Designing a minibinder against bacterial ribosomal protein uS15

The target is the bacterial small ribosomal subunit protein uS15.

Target sequence: MLDKKKKQQLIQKFKTHANDTGSPEIQIAILTEEIKELTEHLKGHKKDYSSRRGLIRKVSLRKRLLRYLEKENLESFDTIVKRLKIKITKRKEIEDELEPLPTEREETESDKQTTEE

Starting binder sequence: DIDDYLDELEKLGKKTGSKNVKEAVKDFVNYYKSEDYEYLADAQENLYDAMKLYVKKGGSLSLIYQILENLRELIDVDEEEDGMEFIDFLKNQ

Here is the predicted structure of the unmutated complex.
């Protein structure tokens, strides 16, 4: 697990102001190190499902914090992603193809055409 | 078990035309091949987005709850904030 000294080093390294202990940048940095440790643990303990669920929660929380930071401070987002070498996988999930459940095409296309003049 | 679930998800993706369902299936496959939990988190998020849109367009809530039940083997919807927000979204429909 992440010891207190390592956590303090991350807080100091990523703080955004003198008394910062909880900014998104710090939380992302701490989560990134915790994710790394937990991933390594699970390589040797593949059936530790409690730890697996904890890892998924940490990854999901980091993704949410990164989205928040991207909206609020793009420069900080770019910097922390680069510094921590974080994989960004979300950019291609835009749902521009999902129409409202397509109405049954055959019934609407036929009727609309015949009602014109 | 999980193969049957992935087949059902793929059918949902074809039925709705949802890219997010298709991406979620790919993410689950990648997770099983690589054991990279980033894929599992991506799959989960893609599924929430797809299911939310499906419900907003009048889709079946019973299908959504069936999908969530099958997911419990992989992720805990109730213990994750995005999952709890999705459940709250469903209750407001």

None of these binders has been made or tested, so all structures and binding effects are predictions.

The first variant makes the binder loop substitutions D76→Y and E79→K. The starting design has no reliable docked position, so the old contacts are unknown. The pair is predicted to enhance affinity, and it becomes the template, the best design so far and the basis for further substitutions. Y76 lies against the target's R53 and I56, while K79 finds no lasting partner. An aromatic ring suits isoleucine and the hydrocarbon stem of arginine, but neither substitution can be credited alone.

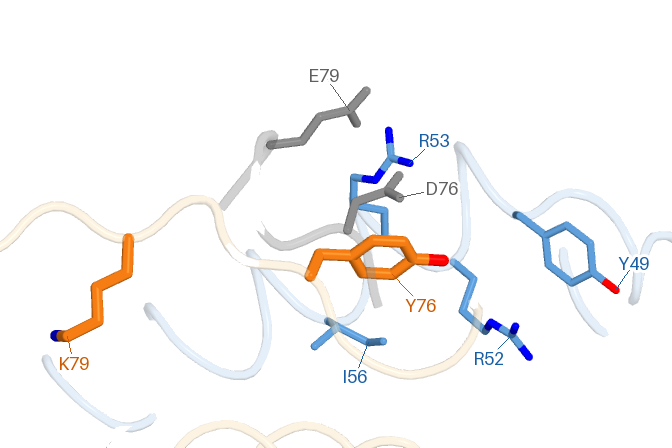
D76→Y and E79→K, with the old binder overlaid on the new pose, old side chains gray, new ones orange, and target Y49, R52, R53 and I56 blue. Throughout, dashed lines are the polar contacts of just the one model drawn; the text goes by what most predictions agree on, which may be fewer bonds.

Next come E45→Q and E73→F. In helix 3, E45 forms salt bridges with target R67 and R91; in helix 4, E73 makes a backbone hydrogen bond to target R52. The pair pushes predicted binding sharply downward. The binder no longer docks reliably, perhaps because charge pairing is lost, though either substitution could be responsible.

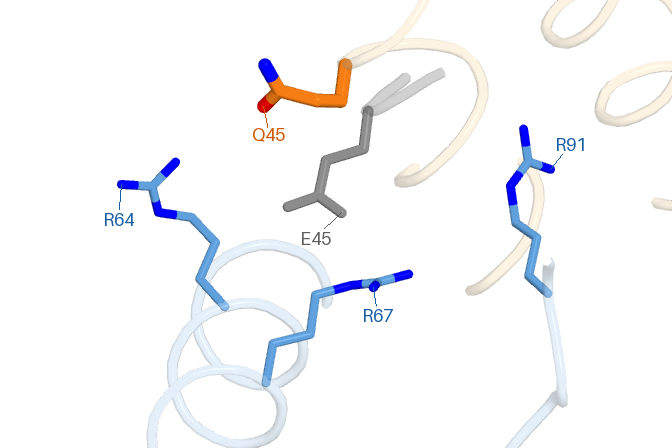
E45→Q beside target R64, R67 and R91.

S62→V changes a helix 4 residue with no persistent target contact. With it included, the binder is expected to underperform the template. Valine finds no partner either, but the binder shifts and loses E73's backbone bond to target R52. The local contacts do not explain why.

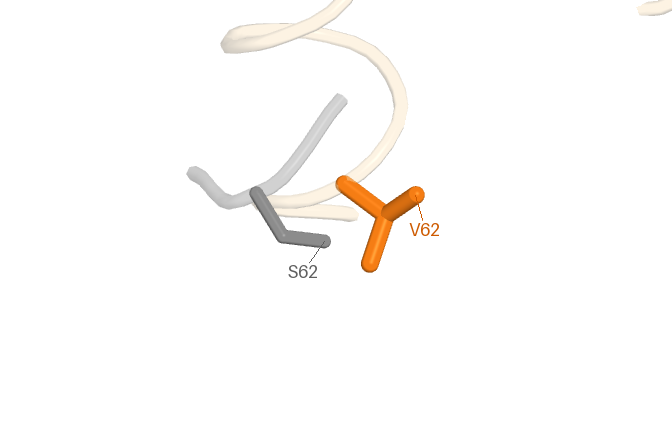
S62→V, with the old binder overlaid on the new pose and no target residue near enough to draw.

K15→Y replaces a helix 1 lysine resting on target E106. The change is modelled as affinity-neutral and is not kept. Tyrosine makes no stable contact, suggesting that the original one matters little. As the binder moves, Y76 meets target R57 and E38 leaves target V59.

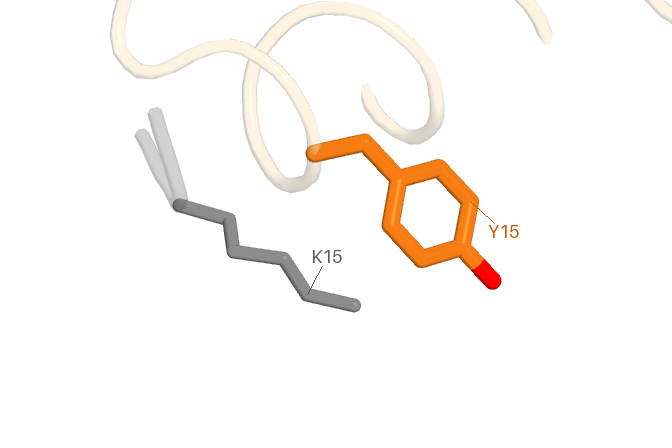
K15→Y, with the old binder overlaid on the new pose and no target residue in range.

K19→G comes with Y65→W. In helix 2, K19 lies against target I94 and D96 and makes a backbone hydrogen bond to the latter; Y65 has no regular partner. Computed binding goes essentially nowhere, and the template stays. Glycine only grazes target I94, W65 remains unengaged, and E73 settles against target Y49. The lysine appears dispensable.

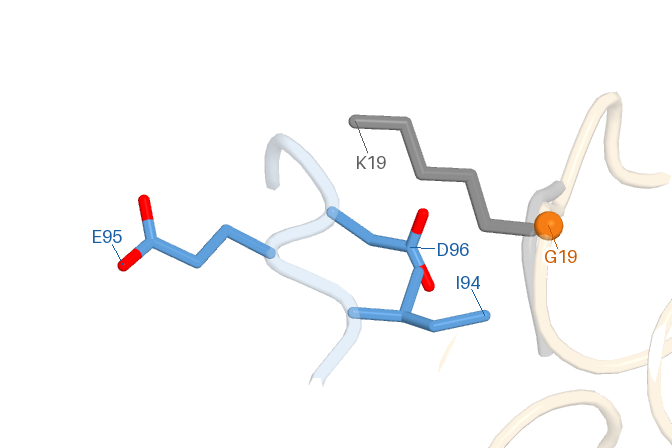
K19→G beside target I94, E95 and D96.

E45→K reverses the charge that pairs with target R67 and R91. With this lysine, the binder is predicted to fall far short of the template. No dependable complex emerges, probably because a positive side chain repels the arginines that glutamate attracted.

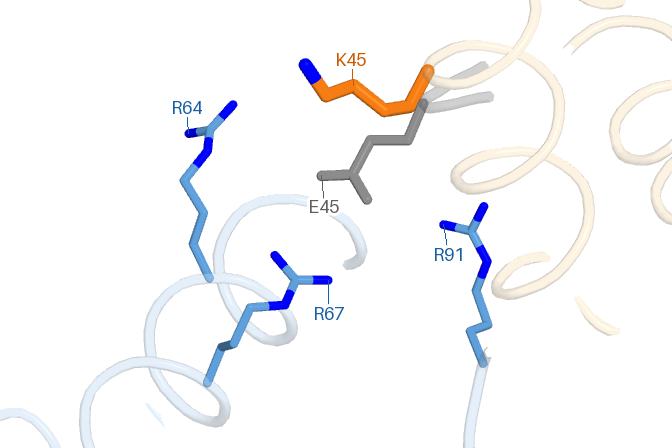
E45→K beside target R64, R67 and R91.

Another variant combines D42→W and G59→Y. In helix 3, D42 pairs with target K63 and hydrogen-bonds to target T89, while loop residue G59 brushes target L101. The combination is predicted to reduce affinity. W42 hardly reaches the aspartate's partners, although Y59 rests on target L98 and L101 and bonds to the backbone of target E99. The shifted binder gains salt bridges from E23 and D27 to target R91, but D36, E38 and Y39 lose contacts with target K87, K63 and T89, respectively. Disruption around helix 3 plausibly outweighs the gains.

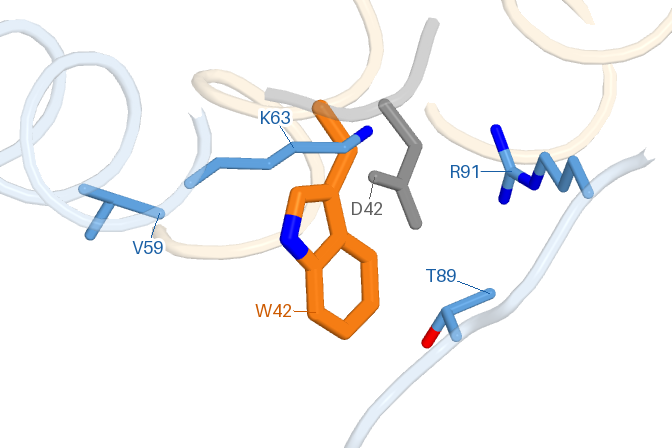
D42→W among target V59, K63, T89 and R91.

E73→R alters the residue whose backbone bonds to target R52. Modelled binding stays about level, so the template is unchanged. Arginine has no steady partner, and E45 loses its bridge to target R91. New contacts may compensate: binder Y37, Q44 and V77 reach target I56, S60 and Y49, respectively.

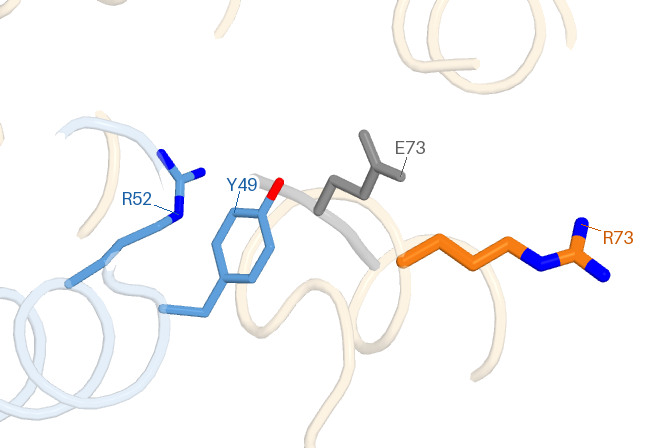
E73→R near target Y49 and R52.

N20→V and K57→V come together. In helix 2, N20 sits against target I94 and D96, hydrogen-bonding to the latter through side chain and backbone; in helix 3, K57 leans on target L101. With both valines, the binder is expected to trail the template. Its placement becomes uncertain. Valine's side chain cannot hydrogen-bond as asparagine's does, which may contribute, but the two effects are not separated.

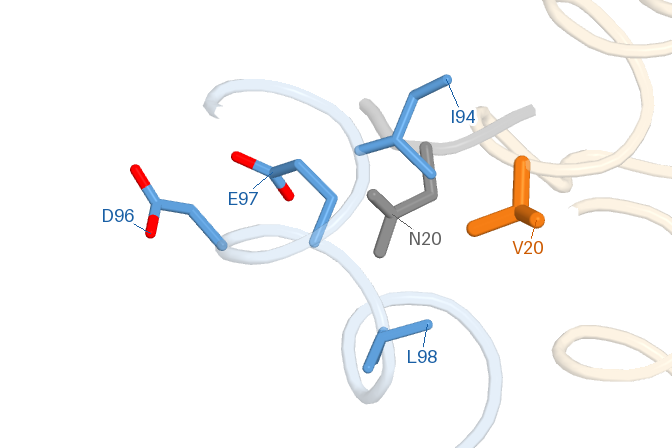
N20→V beside target I94, D96, E97 and L98.

G59→P replaces the loop glycine that lightly touches target L101. This is predicted to be an affinity-reducing change, and no convincing docked structure remains. Since the variant containing Y59 also fares worse, the loop may need backbone angles that glycine adopts most easily.

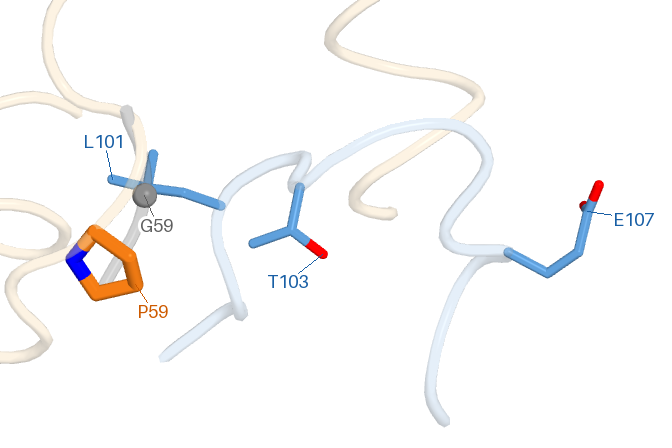
G59→P near target L101, T103 and E107.

N46→D and K57→N both fall in helix 3, where N46 hydrogen-bonds to target R91 and K57 contacts target L101. They move predicted binding neither up nor down and are set aside. D46 forms a salt bridge with that arginine, N57 loses touch, and binder E81 and D82 pair with target R57 and R64, respectively. Gains and losses may cancel.

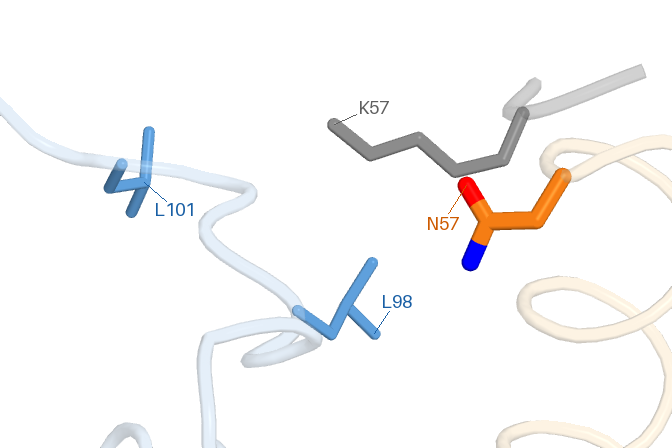
K57→N near target L98 and L101.

Q44→K changes a helix 3 glutamine that only skims target I56 and S60. With it, the binder is expected to outbind the template, and this variant takes over that role. K44 hydrogen-bonds to target S60. In the adjusted pose, D82 and E85 pair with target R64, and I2 meets target R52 as E73 releases it. The benefit may come from this wider rearrangement as much as from the lysine's own bond.

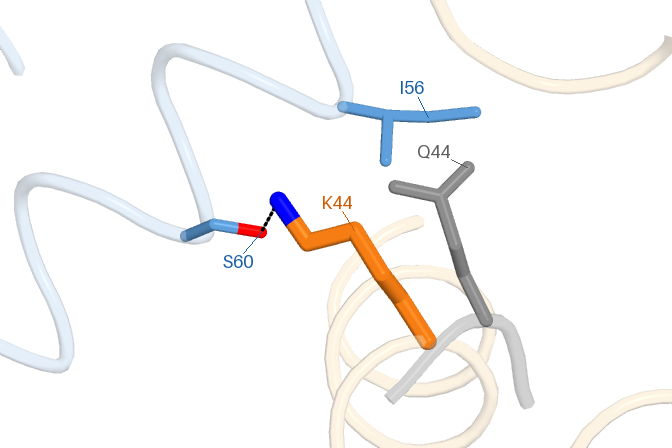
Q44→K beside target I56 and S60.

E38→Q and E45→Q neutralize two helix 3 acids. E38 rests on target V59 and pairs with target R62 and K63, while E45 pairs with target R67 and R91. The variant is predicted to reduce affinity greatly. Q38 touches target V59 and T89 and bonds to the backbone of target K87, and Q45 still lies on target R91. The salt bridges are gone, however, which suggests that similar shape cannot replace charge.

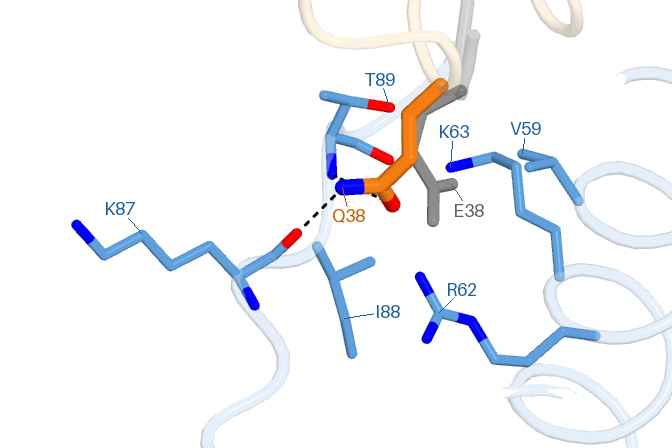
E38→Q among target V59, R62, K63, K87, I88 and T89.

E80→D shortens a loop acid lying against target R57. It pushes computed binding strongly upward and joins the template. Aspartate itself only grazes target R57 and S60, but the binder resettles: D27 pairs with target K92, Y32 meets target R52, and I2 moves from that arginine to target Y49. Meanwhile, N20 loses a hydrogen bond to target D96, and E23 leaves target I94. The shorter side chain may permit a better overall fit, since its own contacts do not explain the gain.

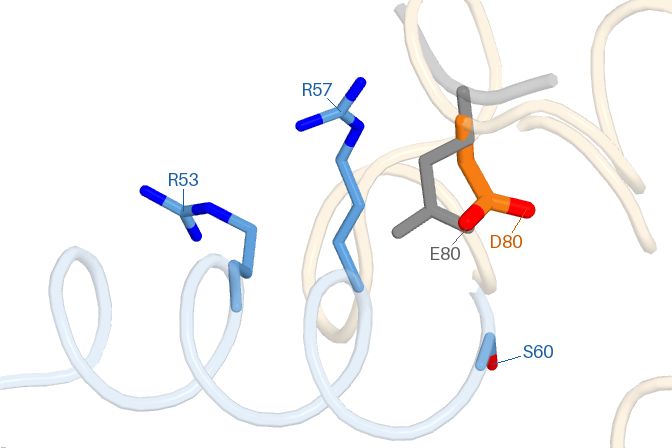
E80→D near target R53, R57 and S60.

E45→Q now appears alone, removing the charge that pairs with target R67 and R91. As long as it is included, the binder is predicted to underperform the template by a wide margin. Glutamine stays against target R91 without any salt bridge, and the new contacts of binder I2, D27 and Y32 disappear. Together with E45→K, this points to negative charge as the requirement here.

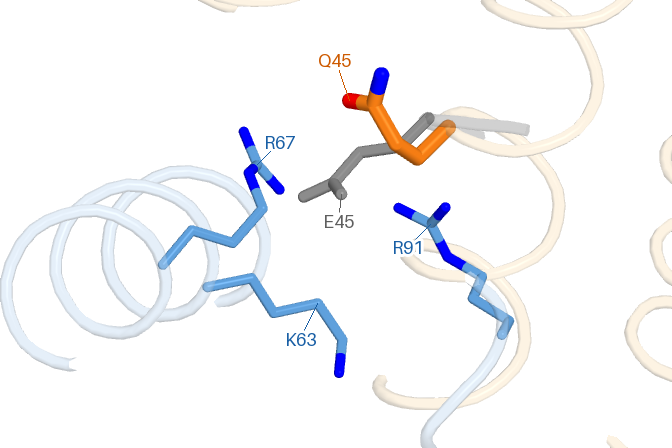
E45→Q beside target K63, R67 and R91.

S18→Q and G58→W enlarge two loop residues. S18 hydrogen-bonds to target E99, and G58 just reaches target P102. The modelled effect is a large loss of affinity. Neither new side chain holds a contact, and binder I2, D27 and Y32 again lose their partners, although D36 and A41 gain others. One or both loops may tolerate bulk poorly.

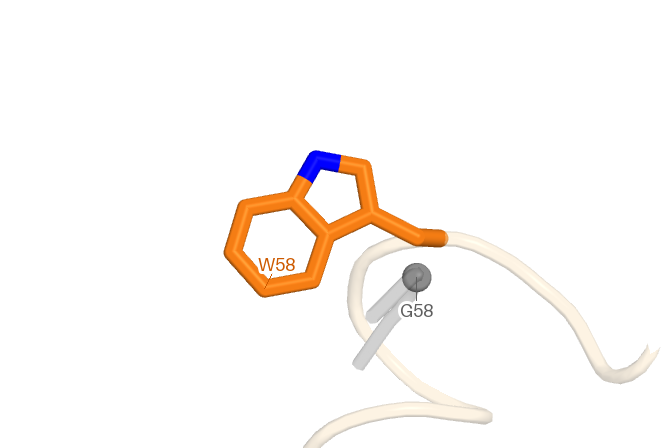
G58→W, with the old binder overlaid on the new pose and no target residue close enough to show.

K44→N replaces the lysine bonded to target S60. Predicted binding basically holds steady, and the template keeps lysine. Asparagine makes no lasting contact, but binder D80 and D82 now hydrogen-bond to that serine, which may make lysine unnecessary in this setting.

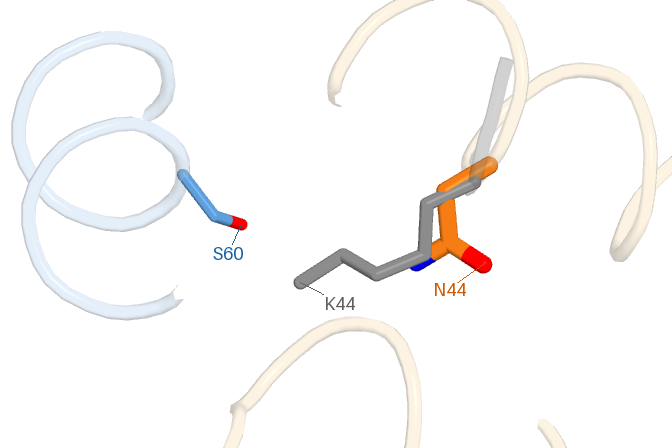
K44→N near target S60.

E38→R and Y54→R put arginines in helix 3. E38 pairs with target R62 and K63 and rests on target K87, while Y54 brushes target P102. With both included, the binder is expected to lag far behind the template. It no longer has a well-defined placement. Repulsion at position 38 is a likely cause, though Y54→R may contribute.

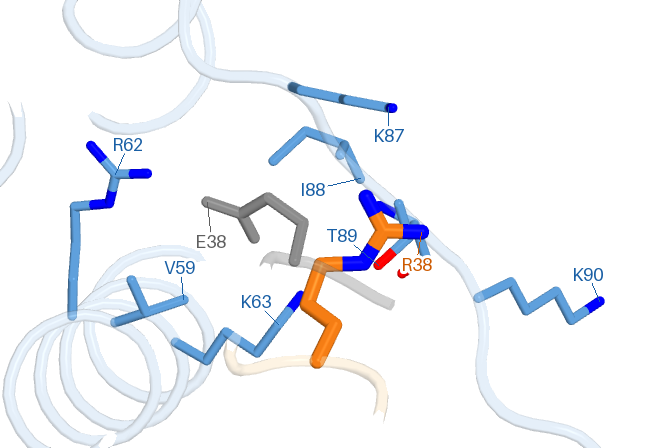
E38→R, with the variant overlaid on the earlier pose, among target V59, R62, K63, K87, I88, T89 and K90.

The best design carries Q44→K, D76→Y, E79→K and E80→D. Its interface is modelled with confidence, and it is predicted to bind far better than the start.

Final binder sequence: DIDDYLDELEKLGKKTGSKNVKEAVKDFVNYYKSEDYEYLADAKENLYDAMKLYVKKGGSLSLIYQILENLRELIYVDKDEDGMEFIDFLKNQ

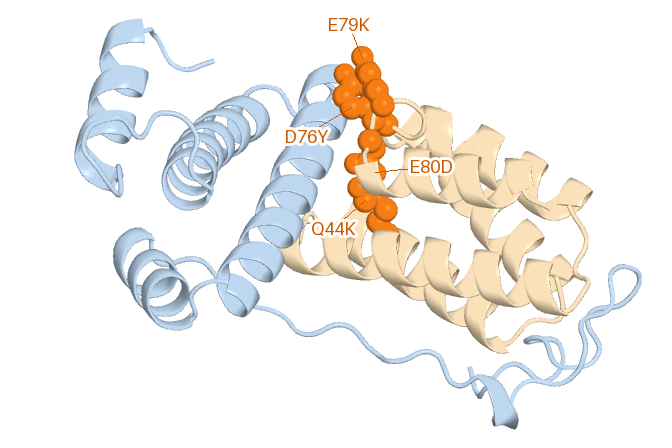
The final complex, with the target pale blue, the binder pale orange and side chains that differ from the start as orange spheres.

The predictions favor an acidic helix 3 facing the target's basic surface. Binder E38 pairs with target R62 and K63, D42 with target K63, E45 with target R67 and R91, and D49 with target R91. The evidence is clearest for E45, since E38 and D42 change only alongside other residues and D49 is never varied. Further acids extend the pattern: D27 meets target K92, E35 meets target K46 and R52, and D82 and E85 meet target R64.

Beside these charges, the models favor aromatic and nonpolar side chains, with binder Y32, Y37, L40, I75 and Y76 covering the target helix from R52 to R57. They prefer the shorter acid at binder position 80, and with it in place, position 44 accepts lysine or asparagine. They argue against neutralizing or reversing the central acids and against valine at binder position 62. More tentatively, they favor keeping binder N20 polar and leaving the loop residues S18, G58 and G59 small.